Student: How does a binder grip a site where an exposed strand edge, with backbone groups needing partners, lies between greasy patches and charged side chains? The target is a bacterial pyruvate/ketoisovalerate oxidoreductase catalytic domain-containing protein.

Target sequence: MEPLKIRLSGYGGQGIVLAGVIVGQAAVLDGRNAVQTQSYGSESRGGACKADVIISDDDIYEIEAGSFDCLVAMSTAAYDKYISRLKSGGKLIVENAIATNGELDCDRYAINATHMAEKNFGRKIMGNMVMIGFMSAIMGSPSKKSINKSIRDNVPEGTQQVNVKAFEFGYKEGLKYSREKRDA

The starting design is a 68-residue minibinder: DPNRRFLRLFRVRVEIADDDGRVLASVEFELETVARKPLDADQITFFKPIGGGLRLRITFPLLEQREI

Predicted structure:
Amino acid sequence: MEPLKIRLSGYGGQGIVLAGVIVGQAAVLDGRNAVQTQSYGSESRGGACKADVIISDDDIYEIEAGSFDCLVAMSTAAYDKYISRLKSGGKLIVENAIATNGELDCDRYAINATHMAEKNFGRKIMGNMVMIGFMSAIMGSPSKKSINKSIRDNVPEGTQQVNVKAFEFGYKEGLKYSREKRDA
Amino acid sequence: DPNRRFLRLFRVRVEIADDDGRVLASVEFELETVARKPLDADQITFFKPIGGGLRLRITFPLLEQREI
Repeated sequence: MEPLKIRLSGYGGQGIVLAGVIVGQAAVLDGRNAVQTQSYGSESRGGACKADVIISDDDIYEIEAGSFDCLVAMSTAAYDKYISRLKSGGKLIVENAIATNGELDCDRYAINATHMAEKNFGRKIMGNMVMIGFMSAIMGSPSKKSINKSIRDNVPEGTQQVNVKAFEFGYKEGLKYSREKRDA
Repeated sequence: DPNRRFLRLFRVRVEIADDDGRVLASVEFELETVARKPLDADQITFFKPIGGGLRLRITFPLLEQREI
């Protein structure tokens, strides 16, 4: 019954804050408690941006997690800034182009989320939805159904279907990656 | 330092929503708190299921933070 602690992070303009809201709301749609925090500060203009989500079946008294079960990093700046906050043995989920320290004790997953978003959906900005899909398949939480509804509830009118499709693409990639990693 | 104190000023919004995401009730107010550490975030949001198909969302945008 330990809380699940997730940090989503990236460059300003990659939709990290929206991703955090979507994940936090999806957890409550799953019937669990969630606390979501976000930082736009001066870092949102060119430095690291973050959104944290703590998810639990129990009441949550911790506002700020000191360490995370899962770090999602969509930029090198975010990876460099936040990697020390990933728990030993935690899941590291990154854009494939980001150079990572291979000696870290972590379970690494990589995807070209921004590129795949541009290639398949015409816009790099959909990379955050691909990444939420990839992450949720790997972590097993929040549920696919709840994230689908949360996306529909939180994205701009008229963009629900394309955002859900980007999410579903990332979800399928996450399942595929996890299977191939087990079989290797 | 255990003696450090930080004033935090929030604009709090409390919302009750149904299963369709419709806001059934809301209230806003300002809240001052004192903490031992600075908050490393611009906003906190709590989400809680409260039964009967209802959900609680409490949003705490940080308006100001300073050491006192």

Tutor: It pairs its third strand with that edge, along the target's Ala34 to Gln38, and reaches the neighboring helix around the target's Val28. Every structure and effect here is predicted, with no binding measurements behind it. Each trial mutates the binder and is compared with the baseline, the leading design at that point.

Student: What happens with arginine in place of Ile44 and glutamate in place of Lys48, both on the pairing strand?

Tutor: The pair is predicted to be severely damaging, and no reliable pose emerges. Ile44 rests against the target's Thr37 and Ile63, while Lys48 forms a salt bridge with its Asp59. Burying a charge could explain the result, as could facing one acid with another.

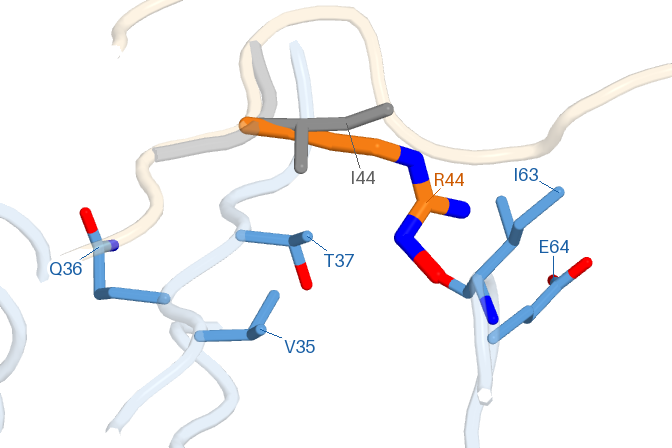
Arginine in place of Ile44 near the target's Thr37 and Ile63, with old side chains gray, new ones orange and target residues blue. Each close-up shows one of several predicted models, with close polar atoms joined by dashes; some don't hold up in repeat predictions, and the text doesn't count them.

Student: And methionine in place of Leu39, in the preceding loop, with serine in place of Asp42?

Tutor: That scores far below the baseline. Methionine only grazes the target's Glu64, which leucine lies against. Serine keeps the strand pairing but loses aspartate's packing and hydrogen bond with the target's Tyr40, bonding to the Gln38 backbone instead.

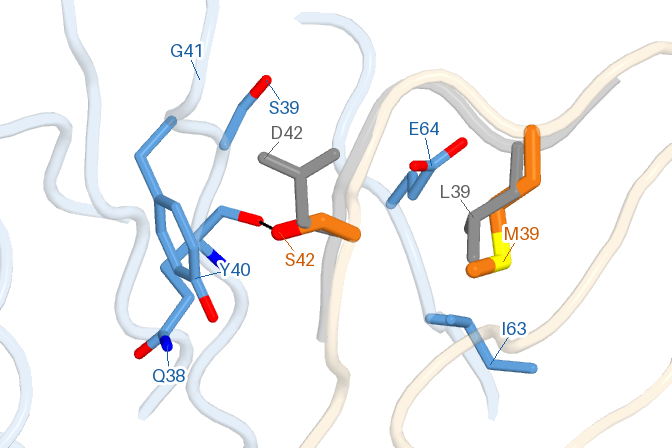
Methionine in place of Leu39 and serine in place of Asp42, with the target's Gln38, Tyr40 and Glu64.

Student: What about alanine in place of Gly21, in another loop, and tyrosine in place of Phe47?

Tutor: This is computed to be favorable, and both mutations enter the baseline. Tyrosine keeps the ring's contacts with the target's Gly24, Gln25, Val28 and Ala34 and adds a hydrogen bond to Gln36. Ala21 gains contact with the target's Asp153, and the binder's Asp20 now forms a salt bridge with the target's Lys149. Either mutation could be responsible.

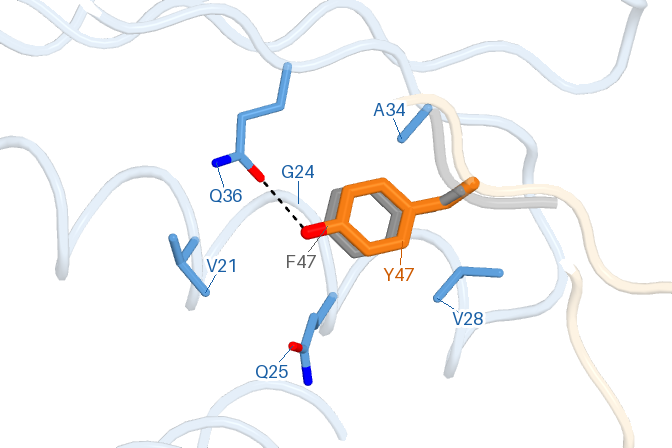
Tyrosine in place of Phe47 among the target's Gly24, Gln25, Val28, Ala34 and Gln36.

Student: How does glutamate in place of Ala41 fare with leucine in place of Ile44?

Tutor: They are expected to reduce affinity sharply. Glutamate, in the loop, gains a salt bridge with the target's Lys50 but approaches its Asp52 and Glu64, so repulsion may outweigh attraction. Leucine keeps isoleucine's partners, though it generally suits strands less well.

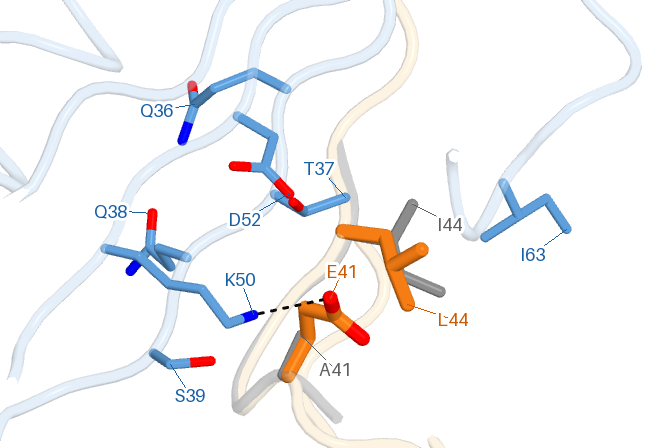
Glutamate in place of Ala41 and leucine in place of Ile44, near the target's Thr37, Lys50, Asp52 and Ile63.

Student: Suppose we take serine in place of Ala41 and phenylalanine in place of Pro49?

Tutor: The prediction is deleterious, although serine adds a hydrogen bond to the target's Glu64. Proline, late in the pairing strand, nestles against the target's Val28, Gly31, Arg32 and Asn33. Phenylalanine retains only Gly31 for packing and makes a backbone bond to Asn33, suggesting that the compact ring fits better.

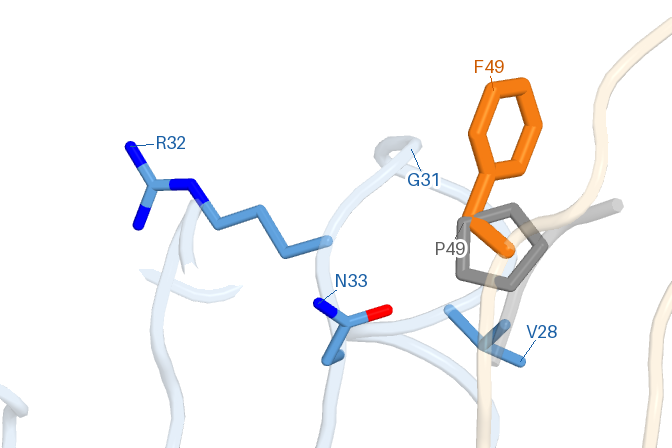
Phenylalanine in place of Pro49 beside the target's Val28, Gly31, Arg32 and Asn33.

Student: What of serine in place of Asp19, with asparagine in place of Tyr47?

Tutor: Together they are computed to be highly unfavorable. Asparagine preserves the strand pairing, but of the ring's packing partners it reaches only the target's Val28, probably leaving the groove between helix and strand underfilled. Serine also loses the loop's backbone bond to the target's Lys149.

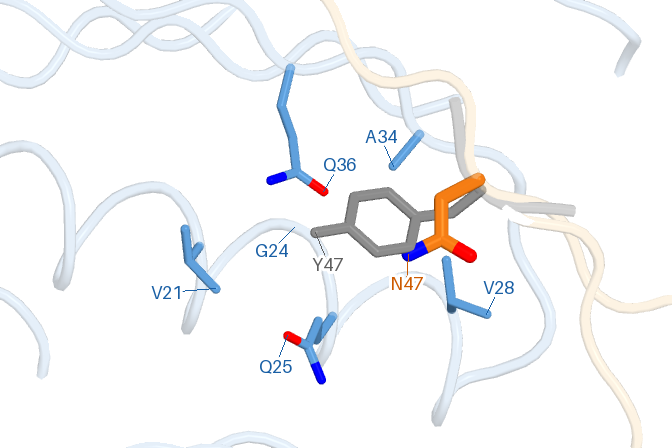
Asparagine in place of Tyr47, with the target's Gly24, Gln25, Val28 and Gln36.

Student: And asparagine in place of Leu39 plus tryptophan in place of Arg55, on the fourth strand?

Tutor: The combination is predicted to be neutral, so the baseline stays. Tryptophan extends arginine's contact with the target's Val28 to Gln25 and Leu29. Asparagine lets go of the target's Glu64, and the binder's Asp40 and Tyr47 lose hydrogen bonds. Gains and losses may cancel.

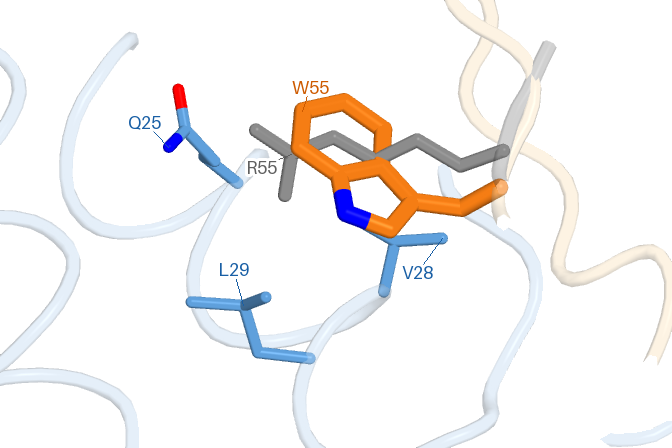
Tryptophan in place of Arg55 by the target's Gln25, Val28 and Leu29.

Student: How about isoleucine in place of Pro38 and asparagine in place of Phe46?

Tutor: This variant scores below the baseline. Loop position 38 only brushes the target's Glu64 either way. Phe46 covers the target's Val35, which the small, polar asparagine hardly reaches, so lost hydrophobic contact is a plausible cause.

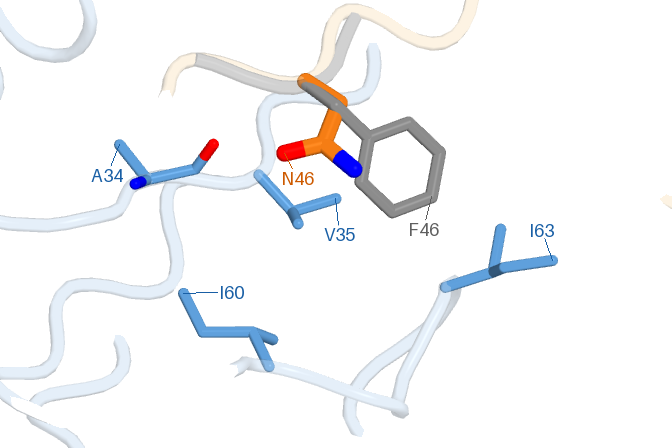
Asparagine in place of Phe46 near the target's Ala34 and Val35.

Student: What follows from phenylalanine in place of Tyr47 and phenylalanine in place of Arg57?

Tutor: Affinity is expected to fall. Without the hydroxyl, the ring at 47 loses its hold on the target's Gln36. Position 57, on the fourth strand, merely skims the helix before and after. That points toward the hydroxyl without isolating it.

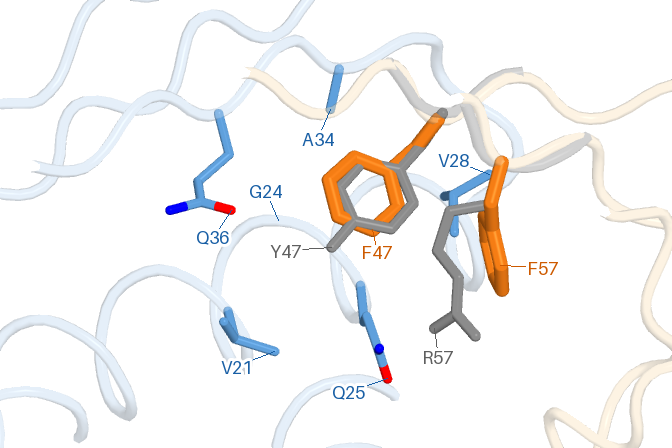
Phenylalanine in place of Tyr47 and of Arg57, with the target's Gln25, Val28 and Gln36.

Student: And glutamate in place of Asp19 with valine in place of Tyr47?

Tutor: These are predicted to be strongly deleterious. Valine, like asparagine, reaches only the target's Val28 with its side chain, so hydrophobicity without size seems insufficient. The binder's Pro49 also loses most of its packing, and glutamate gives up the backbone bond to the target's Lys149.

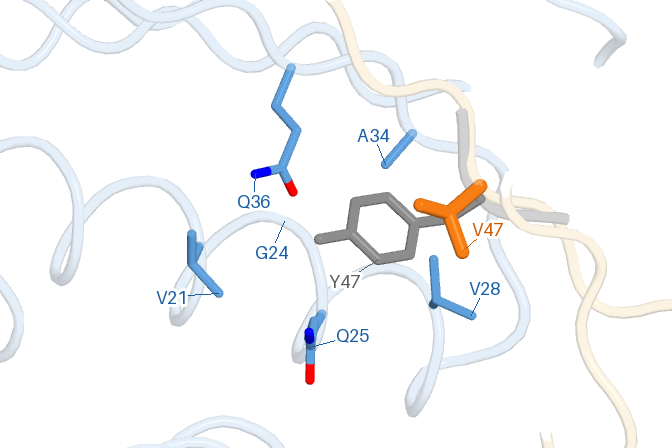
Valine in place of Tyr47, with the target's Gly24, Gln25, Val28 and Gln36.

Student: What about threonine in place of Asp19 and asparagine in place of Gln43?

Tutor: The result is computed to be unfavorable. Threonine keeps the bond to the target's Lys149, and asparagine still pairs with its Gln38. The binder's Tyr47 loses some packing against the target's Gln36, but the contacts offer no clear explanation.

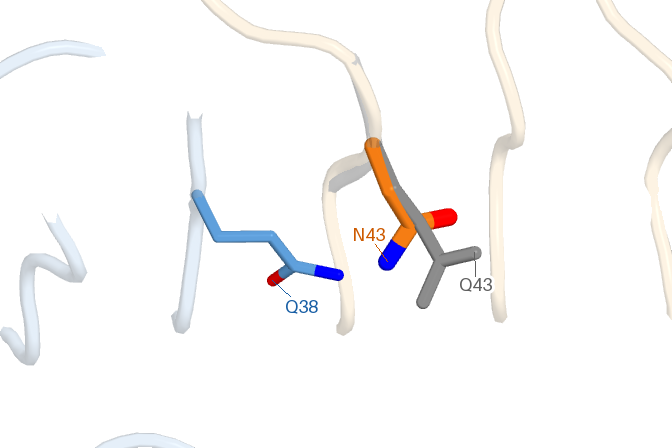
Asparagine in place of Gln43 beside the target's Gln38.

Student: Then alanine in place of Phe46 and tryptophan in place of Tyr47?

Tutor: They score below the baseline. Tryptophan fills the groove and reaches the target's Val21, but makes no hydrogen bond to its Gln36. Alanine largely uncovers the target's Val35, echoing asparagine at this position.

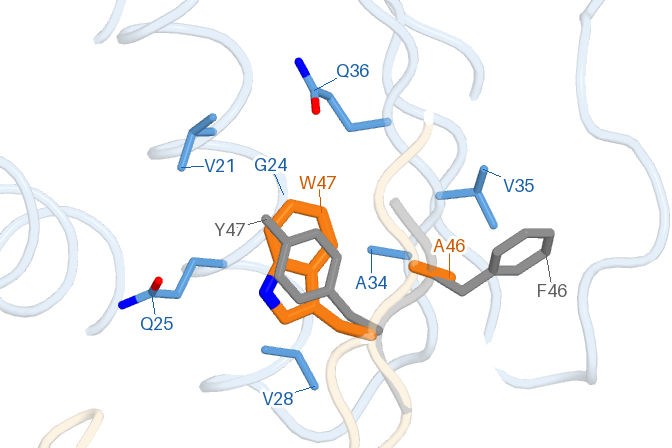
Alanine in place of Phe46 and tryptophan in place of Tyr47, near the target's Val21, Val35 and Gln36.

Student: What comes of tyrosine in place of Arg55 and leucine in place of Arg57?

Tutor: These are predicted to be advantageous, and both join the baseline. Tyrosine keeps the contact with the target's Val28, leucine makes no steady contact, and the binder's Thr45 now lies against the target's Gln36. Such small changes explain little. Uncharged residues may sit better beside this hydrophobic patch, or may stabilize the binder's sheet.

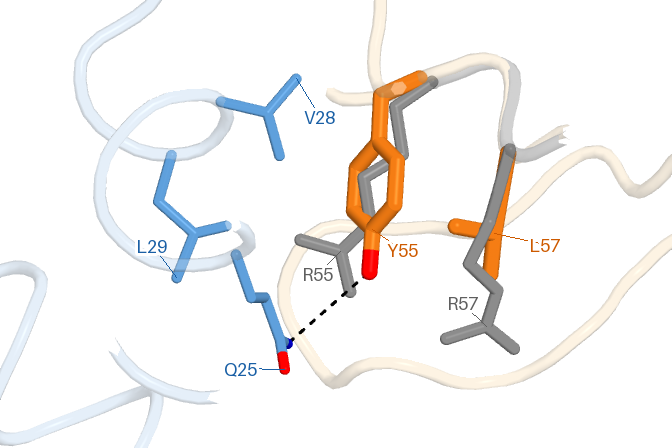
Tyrosine in place of Arg55 and leucine in place of Arg57, by the target's Gln25, Val28 and Leu29.

Student: And tyrosine in place of Asp20, with tyrosine in place of Ile44?

Tutor: A large reduction in affinity is expected. Tyr44 retains isoleucine's partners and adds a hydrogen bond to the target's Glu64, but Tyr20 forfeits the salt bridge with its Lys149. The lost charge pair may matter, or the ring at 44 may be too bulky.

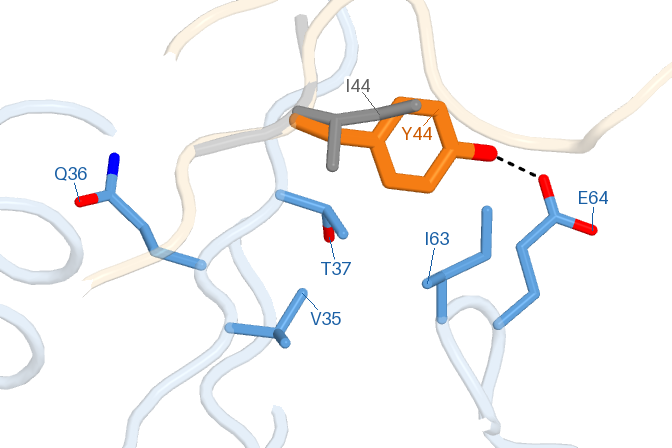
Tyrosine in place of Ile44 near the target's Thr37, Ile63 and Glu64.

Student: How do proline in place of Ala21 and valine in place of Lys37 fare?

Tutor: They are predicted to be very damaging, leaving no trustworthy pose. In the baseline, Ala21 touches the target's Asp153, while Lys37, in a loop, only grazes its Glu64. Proline might distort the loop around Asp20, though that is conjecture.

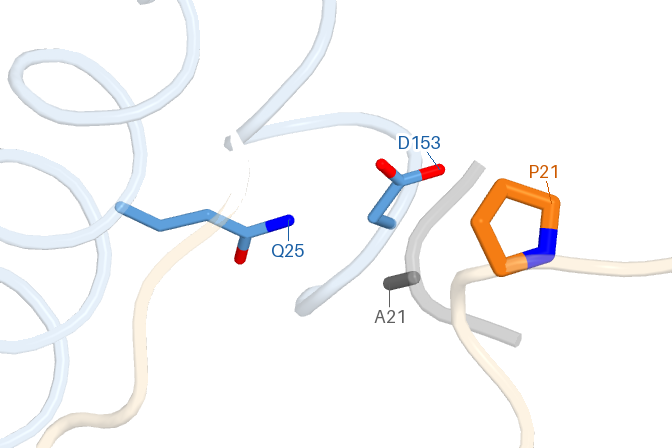
Proline in place of Ala21, with the variant laid onto the earlier design's pose, near the target's Gln25 and Asp153.

Student: What about tyrosine in place of Asp19 and tryptophan in place of Tyr47?

Tutor: This is predicted to be tolerated, scoring about level, and the baseline stands. Tyr19 keeps the contact Asp19 now has with the target's Leu29 and bonds to its Val28 backbone. Tryptophan keeps most of the groove contacts and this time hydrogen-bonds to the target's Gln36, so another large ring seems acceptable.

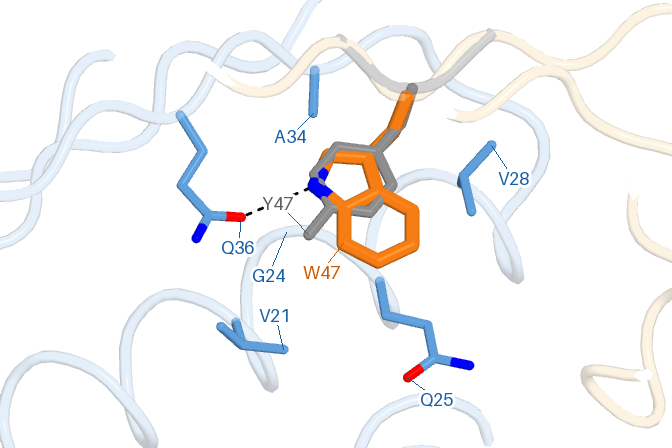
Tryptophan in place of Tyr47 among the target's Gly24, Gln25, Val28, Ala34 and Gln36.

Student: And phenylalanine in place of Leu39 with alanine in place of Asp42?

Tutor: That scores far below the baseline. Phenylalanine only skims the target's Ile63 and Glu64. Alanine still touches the target's Tyr40 but cannot bond to its backbone. Serine lost that bond too, whereas replacing Leu39 was tolerated in another pairing, so Asp42 is the likelier source.

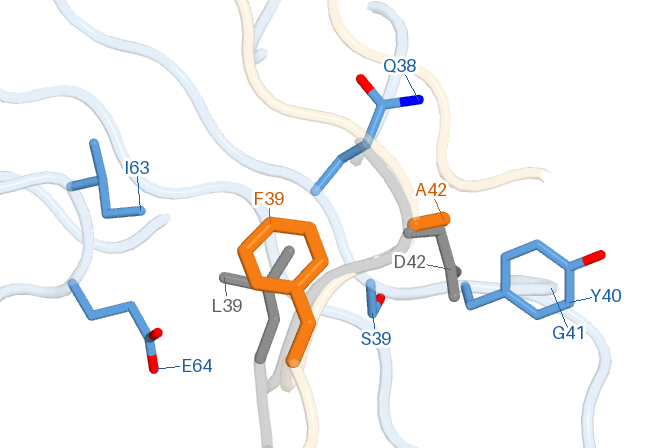
Phenylalanine in place of Leu39 and alanine in place of Asp42, with the target's Gln38, Tyr40, Ile63 and Glu64.

Student: Which design comes out best overall?

Tutor: The one carrying Ala21, Tyr47, Tyr55 and Leu57. It scores far above the start, with a confidently predicted interface.

Its sequence is: DPNRRFLRLFRVRVEIADDDARVLASVEFELETVARKPLDADQITFYKPIGGGLYLLITFPLLEQREI

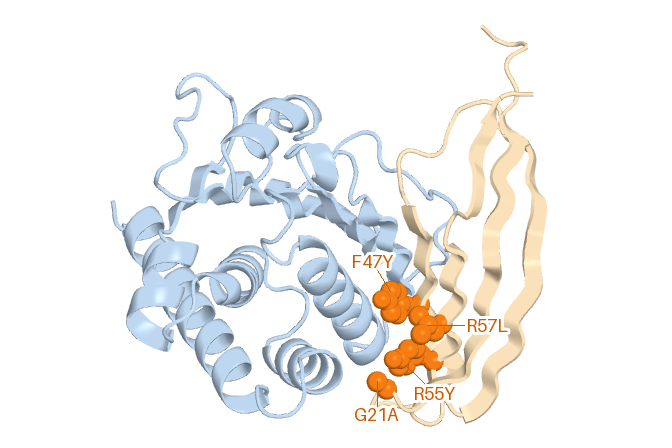
The final complex, with the target pale blue, the binder pale orange and side chains that differ from the start as orange spheres.

Student: So what does this target want from a binder?

Tutor: The predictions favor a strand, binder positions 42 to 49, paired with the target's exposed edge. Position 47 wants a large aromatic ring in the groove, preferably one that can hydrogen-bond to the target's Gln36. Around it, they favor aspartate at 42 for the target's Tyr40 backbone, isoleucine at 44 and phenylalanine at 46 for its Ile63 and Val35, lysine at 48 facing its Asp59, and compact proline at 49.

Beyond the strand, they favor aspartate at 20 near the target's Lys149, alanine at 21, and tyrosine at 55 with leucine at 57. They disfavor small residues at 46 or 47, arginine at 44, proline at 21, and acids at 41 or 48, near the target's own. Because the mutations come in pairs, each preference remains an inference.